# A nanobody against a Kyanoviridae glutaredoxin

The nanobody covered a largely helical surface of a glutaredoxin from unclassified Kyanoviridae, where nonpolar side chains lay among lysines and other polar residues. The target sequence may be one domain of the full protein.

Target: MKVFTVYSKNGCPYCTKVVSALQLAELQYVELKLDRDFDKNQFYADFGQGSTFPQVSVDGKTIGGCMETVKYLKENKLV

Starting nanobody: DVQLQESGGGLVQAGGSLRLSCAASGSTFSDNTVGWWRQAPGKEREFVARITPDGEIKLADSVKGRFTISIDSAENTLALQMNRLKPEDTAVYYCFALDKIFYWGQGTQVTVSS

This is the structural model for those sequences.
Amino acid sequence: MKVFTVYSKNGCPYCTKVVSALQLAELQYVELKLDRDFDKNQFYADFGQGSTFPQVSVDGKTIGGCMETVKYLKENKLV
Amino acid sequence: DVQLQESGGGLVQAGGSLRLSCAASGSTFSDNTVGWWRQAPGKEREFVARITPDGEIKLADSVKGRFTISIDSAENTLALQMNRLKPEDTAVYYCFALDKIFYWGQGTQVTVSS
Repeated sequence: MKVFTVYSKNGCPYCTKVVSALQLAELQYVELKLDRDFDKNQFYADFGQGSTFPQVSVDGKTIGGCMETVKYLKENKLV
Repeated sequence: DVQLQESGGGLVQAGGSLRLSCAASGSTFSDNTVGWWRQAPGKEREFVARITPDGEIKLADSVKGRFTISIDSAENTLALQMNRLKPEDTAVYYCFALDKIFYWGQGTQVTVSS
């Protein structure tokens, strides 16, 4: 069973879009929020300087942002 | 860019029927997973129905046997036929398409009076 982690923030349209895609696929996910669950230092340490929201991982491996995650879901026929 | 426009909403008595329609520009419905979500005031969005590019259909348990989803590929329109409507079906209905990213329209209001 794959578990997705979404690194998100408030006011992020692509964060909403990627969560919606995971919900459509009926996949398990945890949505983490900037300044609630992590800070910018942790985010840049994990994903690199200049990274944008969202960032998504599955079972500890980074997939990328919203477009990369949707591509992953389609390629694996999860949607 | 992808734009979706819902139509067909309105006020209907319980037990009645409505047919929702959705037109798209910038996306081809038959090439993507497409469907309907709904949201009632004060509630989270609820999945209603979707079709995959392979033609597989899924309906929420709450609407099975009452709602039918279909695509008209020639017209590039998506439809939701809603029968035996209940007051609990009252919501704004959103057409969605999962193209490069998730897209959805502004919604169409469905109100079912008892």

Residues were numbered sequentially along each chain, without an antibody numbering scheme. Nothing was measured experimentally: all structures were computed, and each effect was judged from the predicted interface.

The binder's CDR3 initially lay across the target from Tyr14 and Lys17 to Val70, Lys74 and Val79. Its framework touched target Thr16, Lys17, Ser20 and Leu24, while CDR2 reached Leu24 and Glu26, and CDR1 reached Lys74. Each design made one binder mutation in the reference, meaning the best sequence up to that point.

## Design 1: p.Phe102Ile

With p.Phe102Ile in CDR3, predicted affinity decreased. Phe102 had rested against target Lys17, Ser20, Ala21 and Leu24, with a backbone hydrogen bond to Lys17, but the mutant could not be placed reliably. Isoleucine is also nonpolar, so its branching next to the backbone may have been the difficulty.

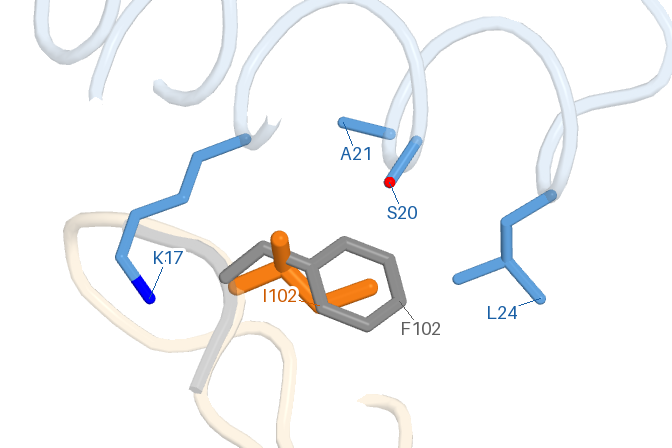
Binder p.Phe102Ile beside target Lys17, Ser20, Ala21 and Leu24, with the old side chain gray, the new one orange and target residues blue. Only one of the repeated predictions is pictured each time, with dashes for its possible hydrogen bonds; the description keeps to bonds found in a majority of the models.

## Design 2: p.Ser30Arg

The CDR1 mutation p.Ser30Arg left predicted affinity essentially unchanged. Neither serine nor arginine made a consistent target contact, so the added charge apparently had no partner. The starting sequence remained the reference.

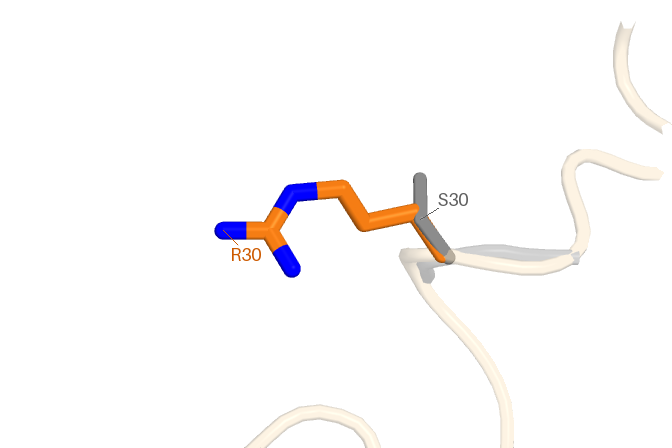
Binder p.Ser30Arg, with no target residue near enough to draw.

## Design 3: p.Phe96Tyr

Predicted affinity fell sharply with p.Phe96Tyr in CDR3. Phe96 had leaned on target Leu24, whereas the mutant's binding position was uncertain. This nonpolar contact may have had no room for an added hydroxyl.

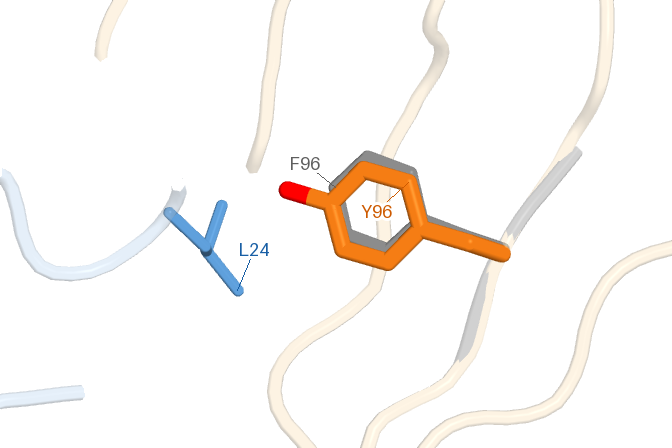
Binder p.Phe96Tyr, overlaid on the earlier pose, beside target Leu24.

## Design 4: p.Phe102His

The mutation p.Phe102His was expected to hurt binding severely. No dependable complex emerged to replace phenylalanine's fit along the target helix. Histidine kept a ring, but its polar nitrogens probably suited Ala21 and Leu24 poorly.

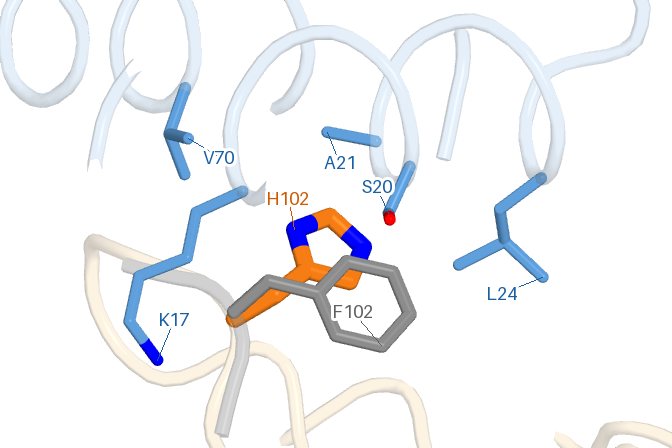
Binder p.Phe102His, overlaid on the earlier pose, with target Lys17, Ser20, Ala21, Leu24 and Val70.

## Design 5: p.Leu98Ile

In CDR3, p.Leu98Ile lowered predicted affinity. Leu98 had nestled against target Leu24, Val70 and Val79 while its backbone hydrogen-bonded to Lys74; the mutant's placement was unresolved. Because the two side chains are isomers, the loss suggested sensitivity to shape.

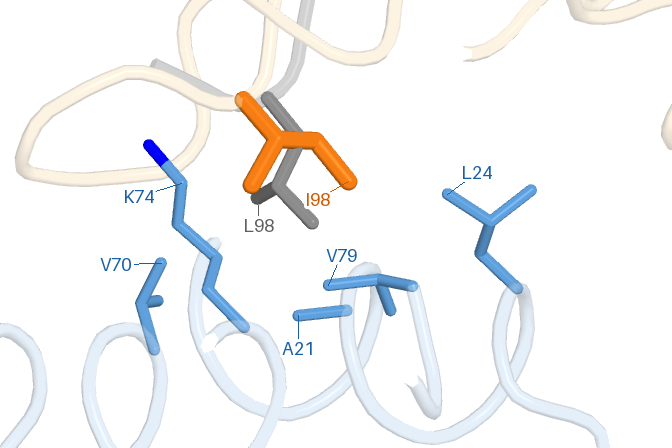
Binder p.Leu98Ile among target Ala21, Leu24, Val70, Lys74 and Val79.

## Design 6: p.Leu98Gln

A large decrease in predicted affinity followed p.Leu98Gln. The mutant had no trustworthy docking position. Putting an amide among target Leu24, Val70 and Val79 would probably have cost it contact with water while offering few hydrogen bonds in return.

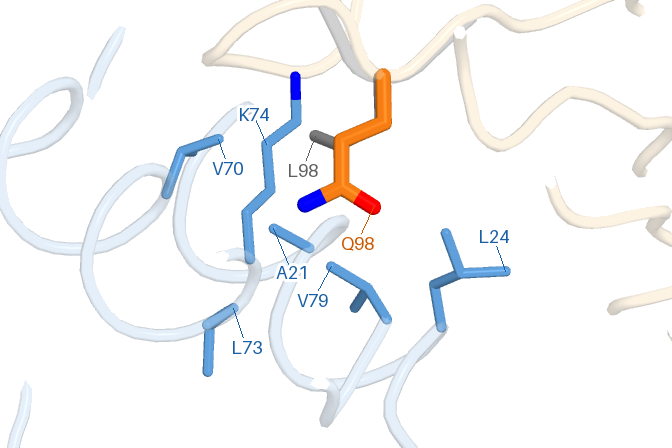
Binder p.Leu98Gln, overlaid on the earlier pose, with target Leu24, Val70, Lys74, Val79 and their neighbors.

## Design 7: p.Lys100Ser

Predicted affinity rose with p.Lys100Ser in CDR3. Lys100 had lain against target Met67, whereas serine only grazed Met67, Val70 and Lys74. The lighter contact did not itself explain the gain, though removing a long, positive side chain near target Lys74 may have helped. This design became the reference.

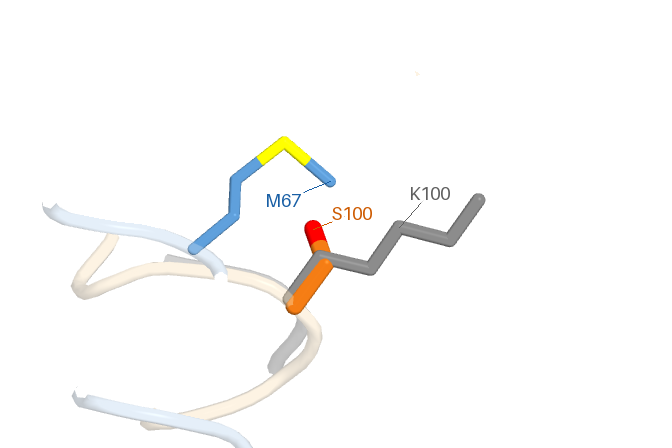
Binder p.Lys100Ser beside target Met67.

## Design 8: p.Ser100Tyr

Relative to the new reference, p.Ser100Tyr decreased predicted affinity. Tyrosine restored close contact with target Met67, which serine had only brushed. Together with the lysine result, this suggested that bulk against Met67 was unhelpful at this position, and Ser100 stayed.

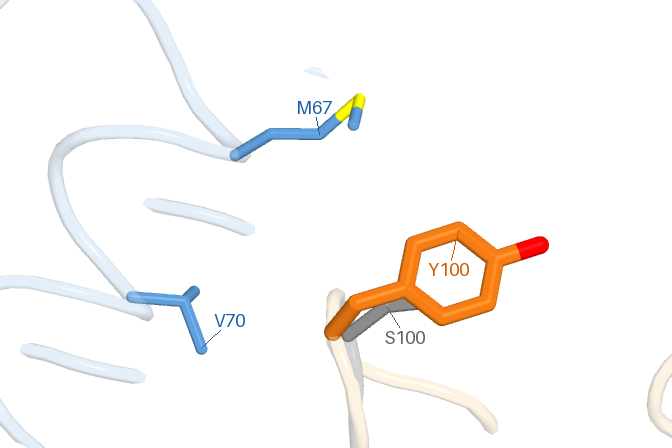
Binder p.Ser100Tyr near target Met67 and Val70.

## Design 9: p.Phe96Trp

The mutation p.Phe96Trp caused a steep fall in predicted affinity. Phenylalanine's contact with target Leu24 gave way to an uncertain arrangement of the chains. Both larger aromatics had now fared badly, consistent with limited space.

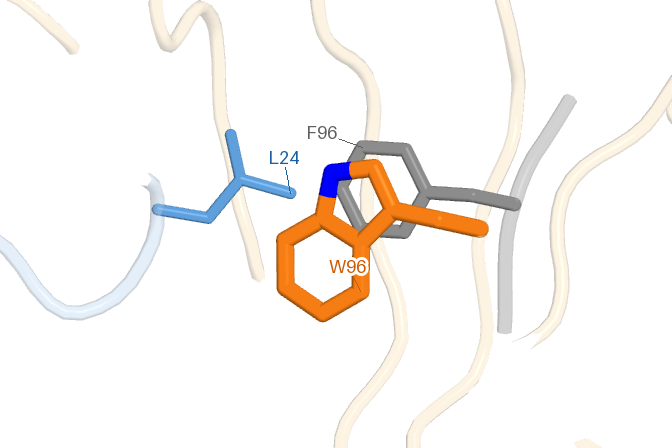
Binder p.Phe96Trp beside target Leu24.

## Design 10: p.Phe102Thr

With p.Phe102Thr, predicted affinity dropped greatly. The complex was too uncertain to assign new contacts. Threonine combines isoleucine's early branch with a hydroxyl and a shorter reach, probably a poor replacement for phenylalanine against target Ala21 and Leu24.

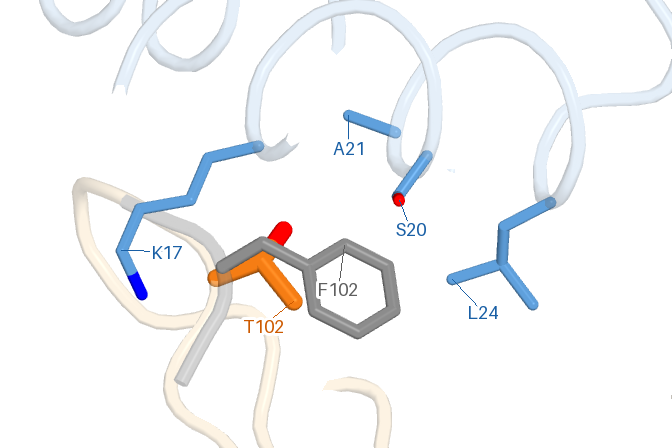
Binder p.Phe102Thr, overlaid on the earlier pose, with target Lys17, Ser20, Ala21 and Leu24.

## Design 11: p.Asp99Tyr

In CDR3, p.Asp99Tyr was expected to hurt binding considerably. Both residues formed a backbone hydrogen bond to target Lys74, so the contacts did not account for the loss. Aspartate may have supported the loop's shape or offered a favorable negative charge near that lysine.

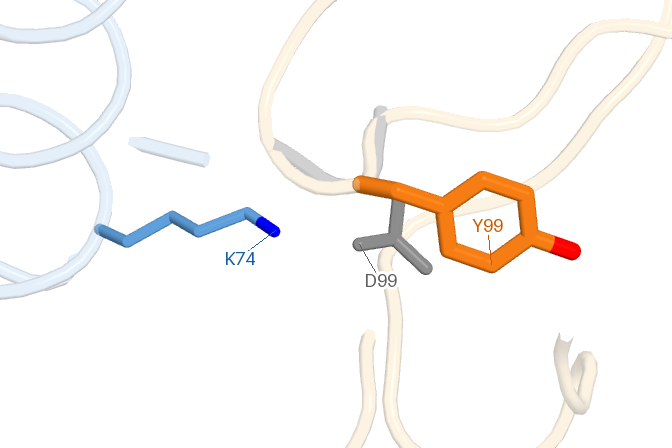
Binder p.Asp99Tyr beside target Lys74.

## Design 12: p.Leu98Gly

Predicted affinity decreased heavily with p.Leu98Gly. In the reference, Leu98 contacted target Val70 and Val79 and bonded to Lys74 through its backbone; the mutant lacked a credible placement. Removing the side chain presumably left that nonpolar patch uncovered and loosened the loop.

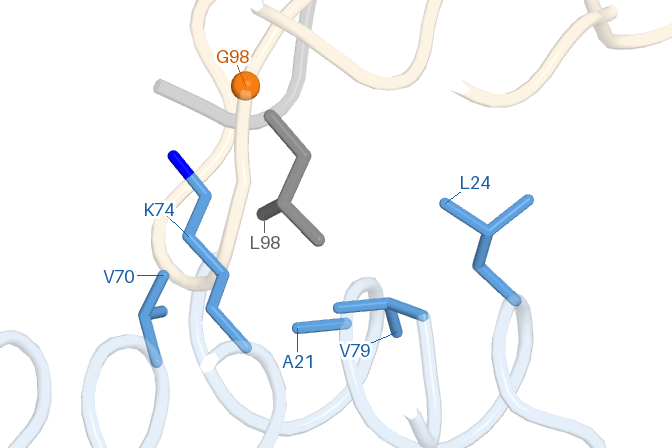
Binder p.Leu98Gly, overlaid on the earlier pose, with target Ala21, Leu24, Val70, Lys74 and Val79.

## Design 13: p.Phe102Asp

The mutation p.Phe102Asp brought a large fall in predicted affinity. No reliable binding geometry was found. Although target Lys17 was nearby, a short, charged side chain was probably ill suited to the nonpolar surface that phenylalanine had covered.

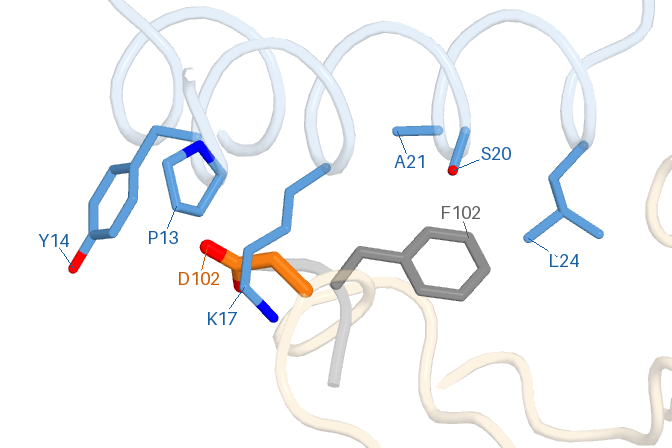
Binder p.Phe102Asp, overlaid on the earlier pose, with target Lys17, Ser20, Ala21, Leu24 and their neighbors.

## Design 14: p.Phe102Met

With p.Phe102Met, predicted affinity increased. Methionine preserved the backbone hydrogen bond to target Lys17 and the contacts with Lys17, Ser20, Ala21 and Leu24. Unchanged partners left the gain unexplained, but a flexible, unbranched, nonpolar chain may have followed the helix more closely than the ring. The reference now carried Ser100 and Met102.

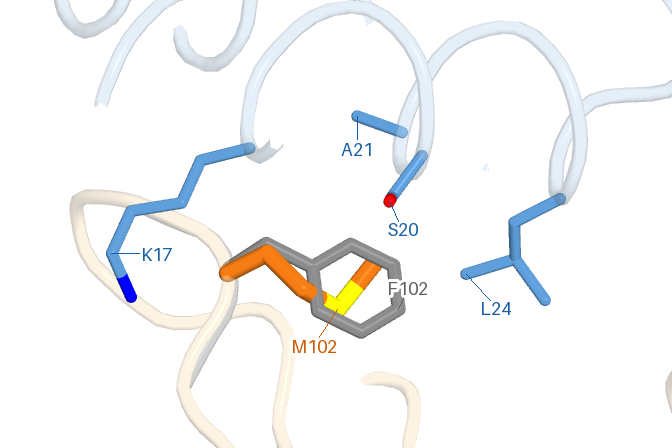
Binder p.Phe102Met against target Lys17, Ser20, Ala21 and Leu24.

## Design 15: p.Asn32Ile

In CDR1, p.Asn32Ile sharply reduced predicted affinity. Asn32 had hydrogen-bonded to target Lys74, which isoleucine merely skimmed. The lost bond may have contributed, but its effect could not be separated from that of placing a branched, nonpolar group in the loop beside a charge.

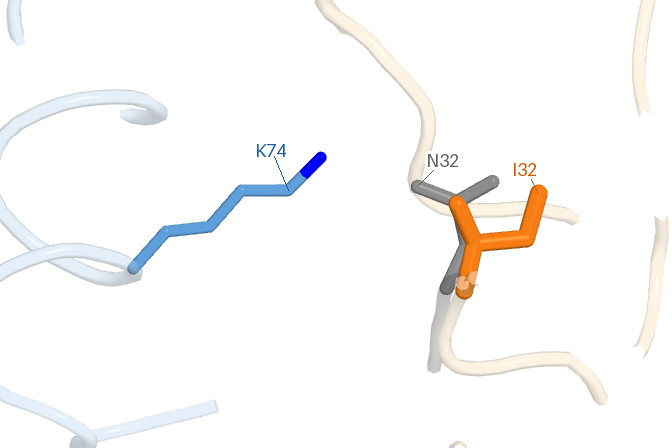
Binder p.Asn32Ile near target Lys74.

## Design 16: p.Thr33Ile

The CDR1 mutation p.Thr33Ile was expected to help binding. Threonine had made only glancing contact with target Leu24 and Val79, whereas isoleucine settled against Val79, plausibly extending the nonpolar interface. Binder Asn32 lost its hydrogen bond to Lys74, so that bond appeared dispensable in this setting. Ile33 joined Ser100 and Met102 in the reference.

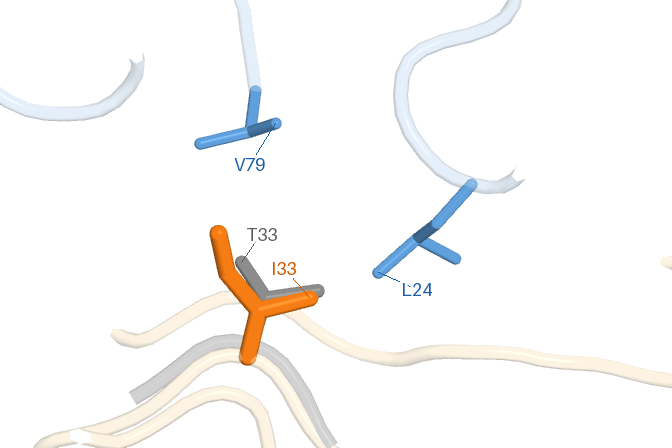
Binder p.Thr33Ile beside target Leu24 and Val79.

## Design 17: p.Ser100Gly

Predicted affinity fell markedly with p.Ser100Gly. Serine had been in only slight contact with target Met67, Val70 and Lys74, yet the glycine mutant could not be positioned with confidence. Added backbone freedom may have unsettled CDR3, and the reference kept serine.

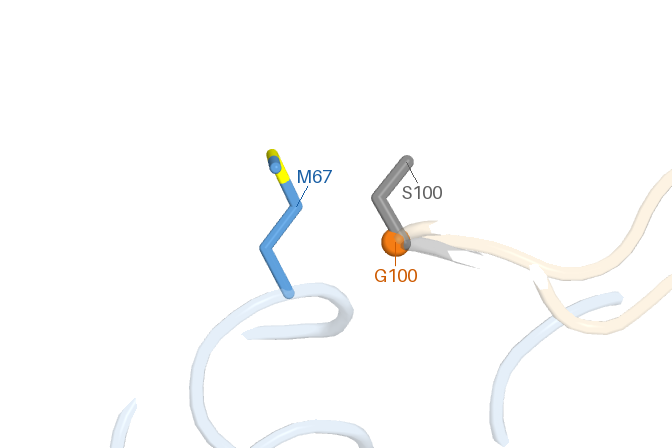
Binder p.Ser100Gly near target Met67.

## The resulting nanobody

Design 16 was the best overall, combining p.Thr33Ile, p.Lys100Ser and p.Phe102Met. Its predicted affinity was far higher than the starting nanobody's, although confidence in the modelled interface was moderate.

Final nanobody: DVQLQESGGGLVQAGGSLRLSCAASGSTFSDNIVGWWRQAPGKEREFVARITPDGEIKLADSVKGRFTISIDSAENTLALQMNRLKPEDTAVYYCFALDSIMYWGQGTQVTVSS

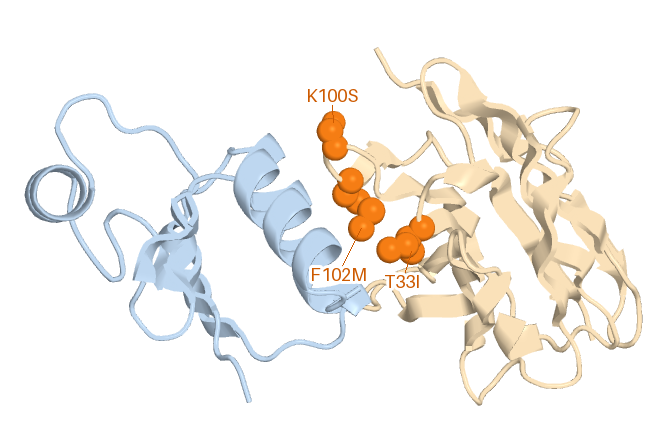
The whole final complex, with the target pale blue, the binder pale orange and the side chains that differ from the start as orange spheres.

## What the predictions favored on this target

The predictions favored closely fitted nonpolar side chains over target Ala21, Leu24, Val70 and Val79. Binder position 98 did best with leucine, and position 96 with phenylalanine rather than a larger ring. Position 102 preferred methionine, then phenylalanine, while position 33 benefited from isoleucine against Val79. Elsewhere, the predictions favored serine at 100 and keeping Asp99 and Asn32. Backbone hydrogen bonds tied binder residues 98 and 99 to target Lys74, and residue 102 to Lys17.

Several other modelled contacts were never tested by mutation. Binder Ile101 lay against target Tyr14, Lys17, Cys66 and Met67, and Lys58 formed a salt bridge with Glu26. In the binder's framework, Trp37 met target Ser20, Arg45 hydrogen-bonded to Ser20, Phe47 met Leu24, and Trp104 covered Thr16 and Lys17.

The predictions argued against polar residues or branching next to the backbone at binder positions 98 and 102, glycine at 98 or 100, and long or bulky side chains at 100. They also disfavored tyrosine at 99 and isoleucine at 32, so added nonpolar bulk looked useful only where its shape matched a nonpolar part of the target.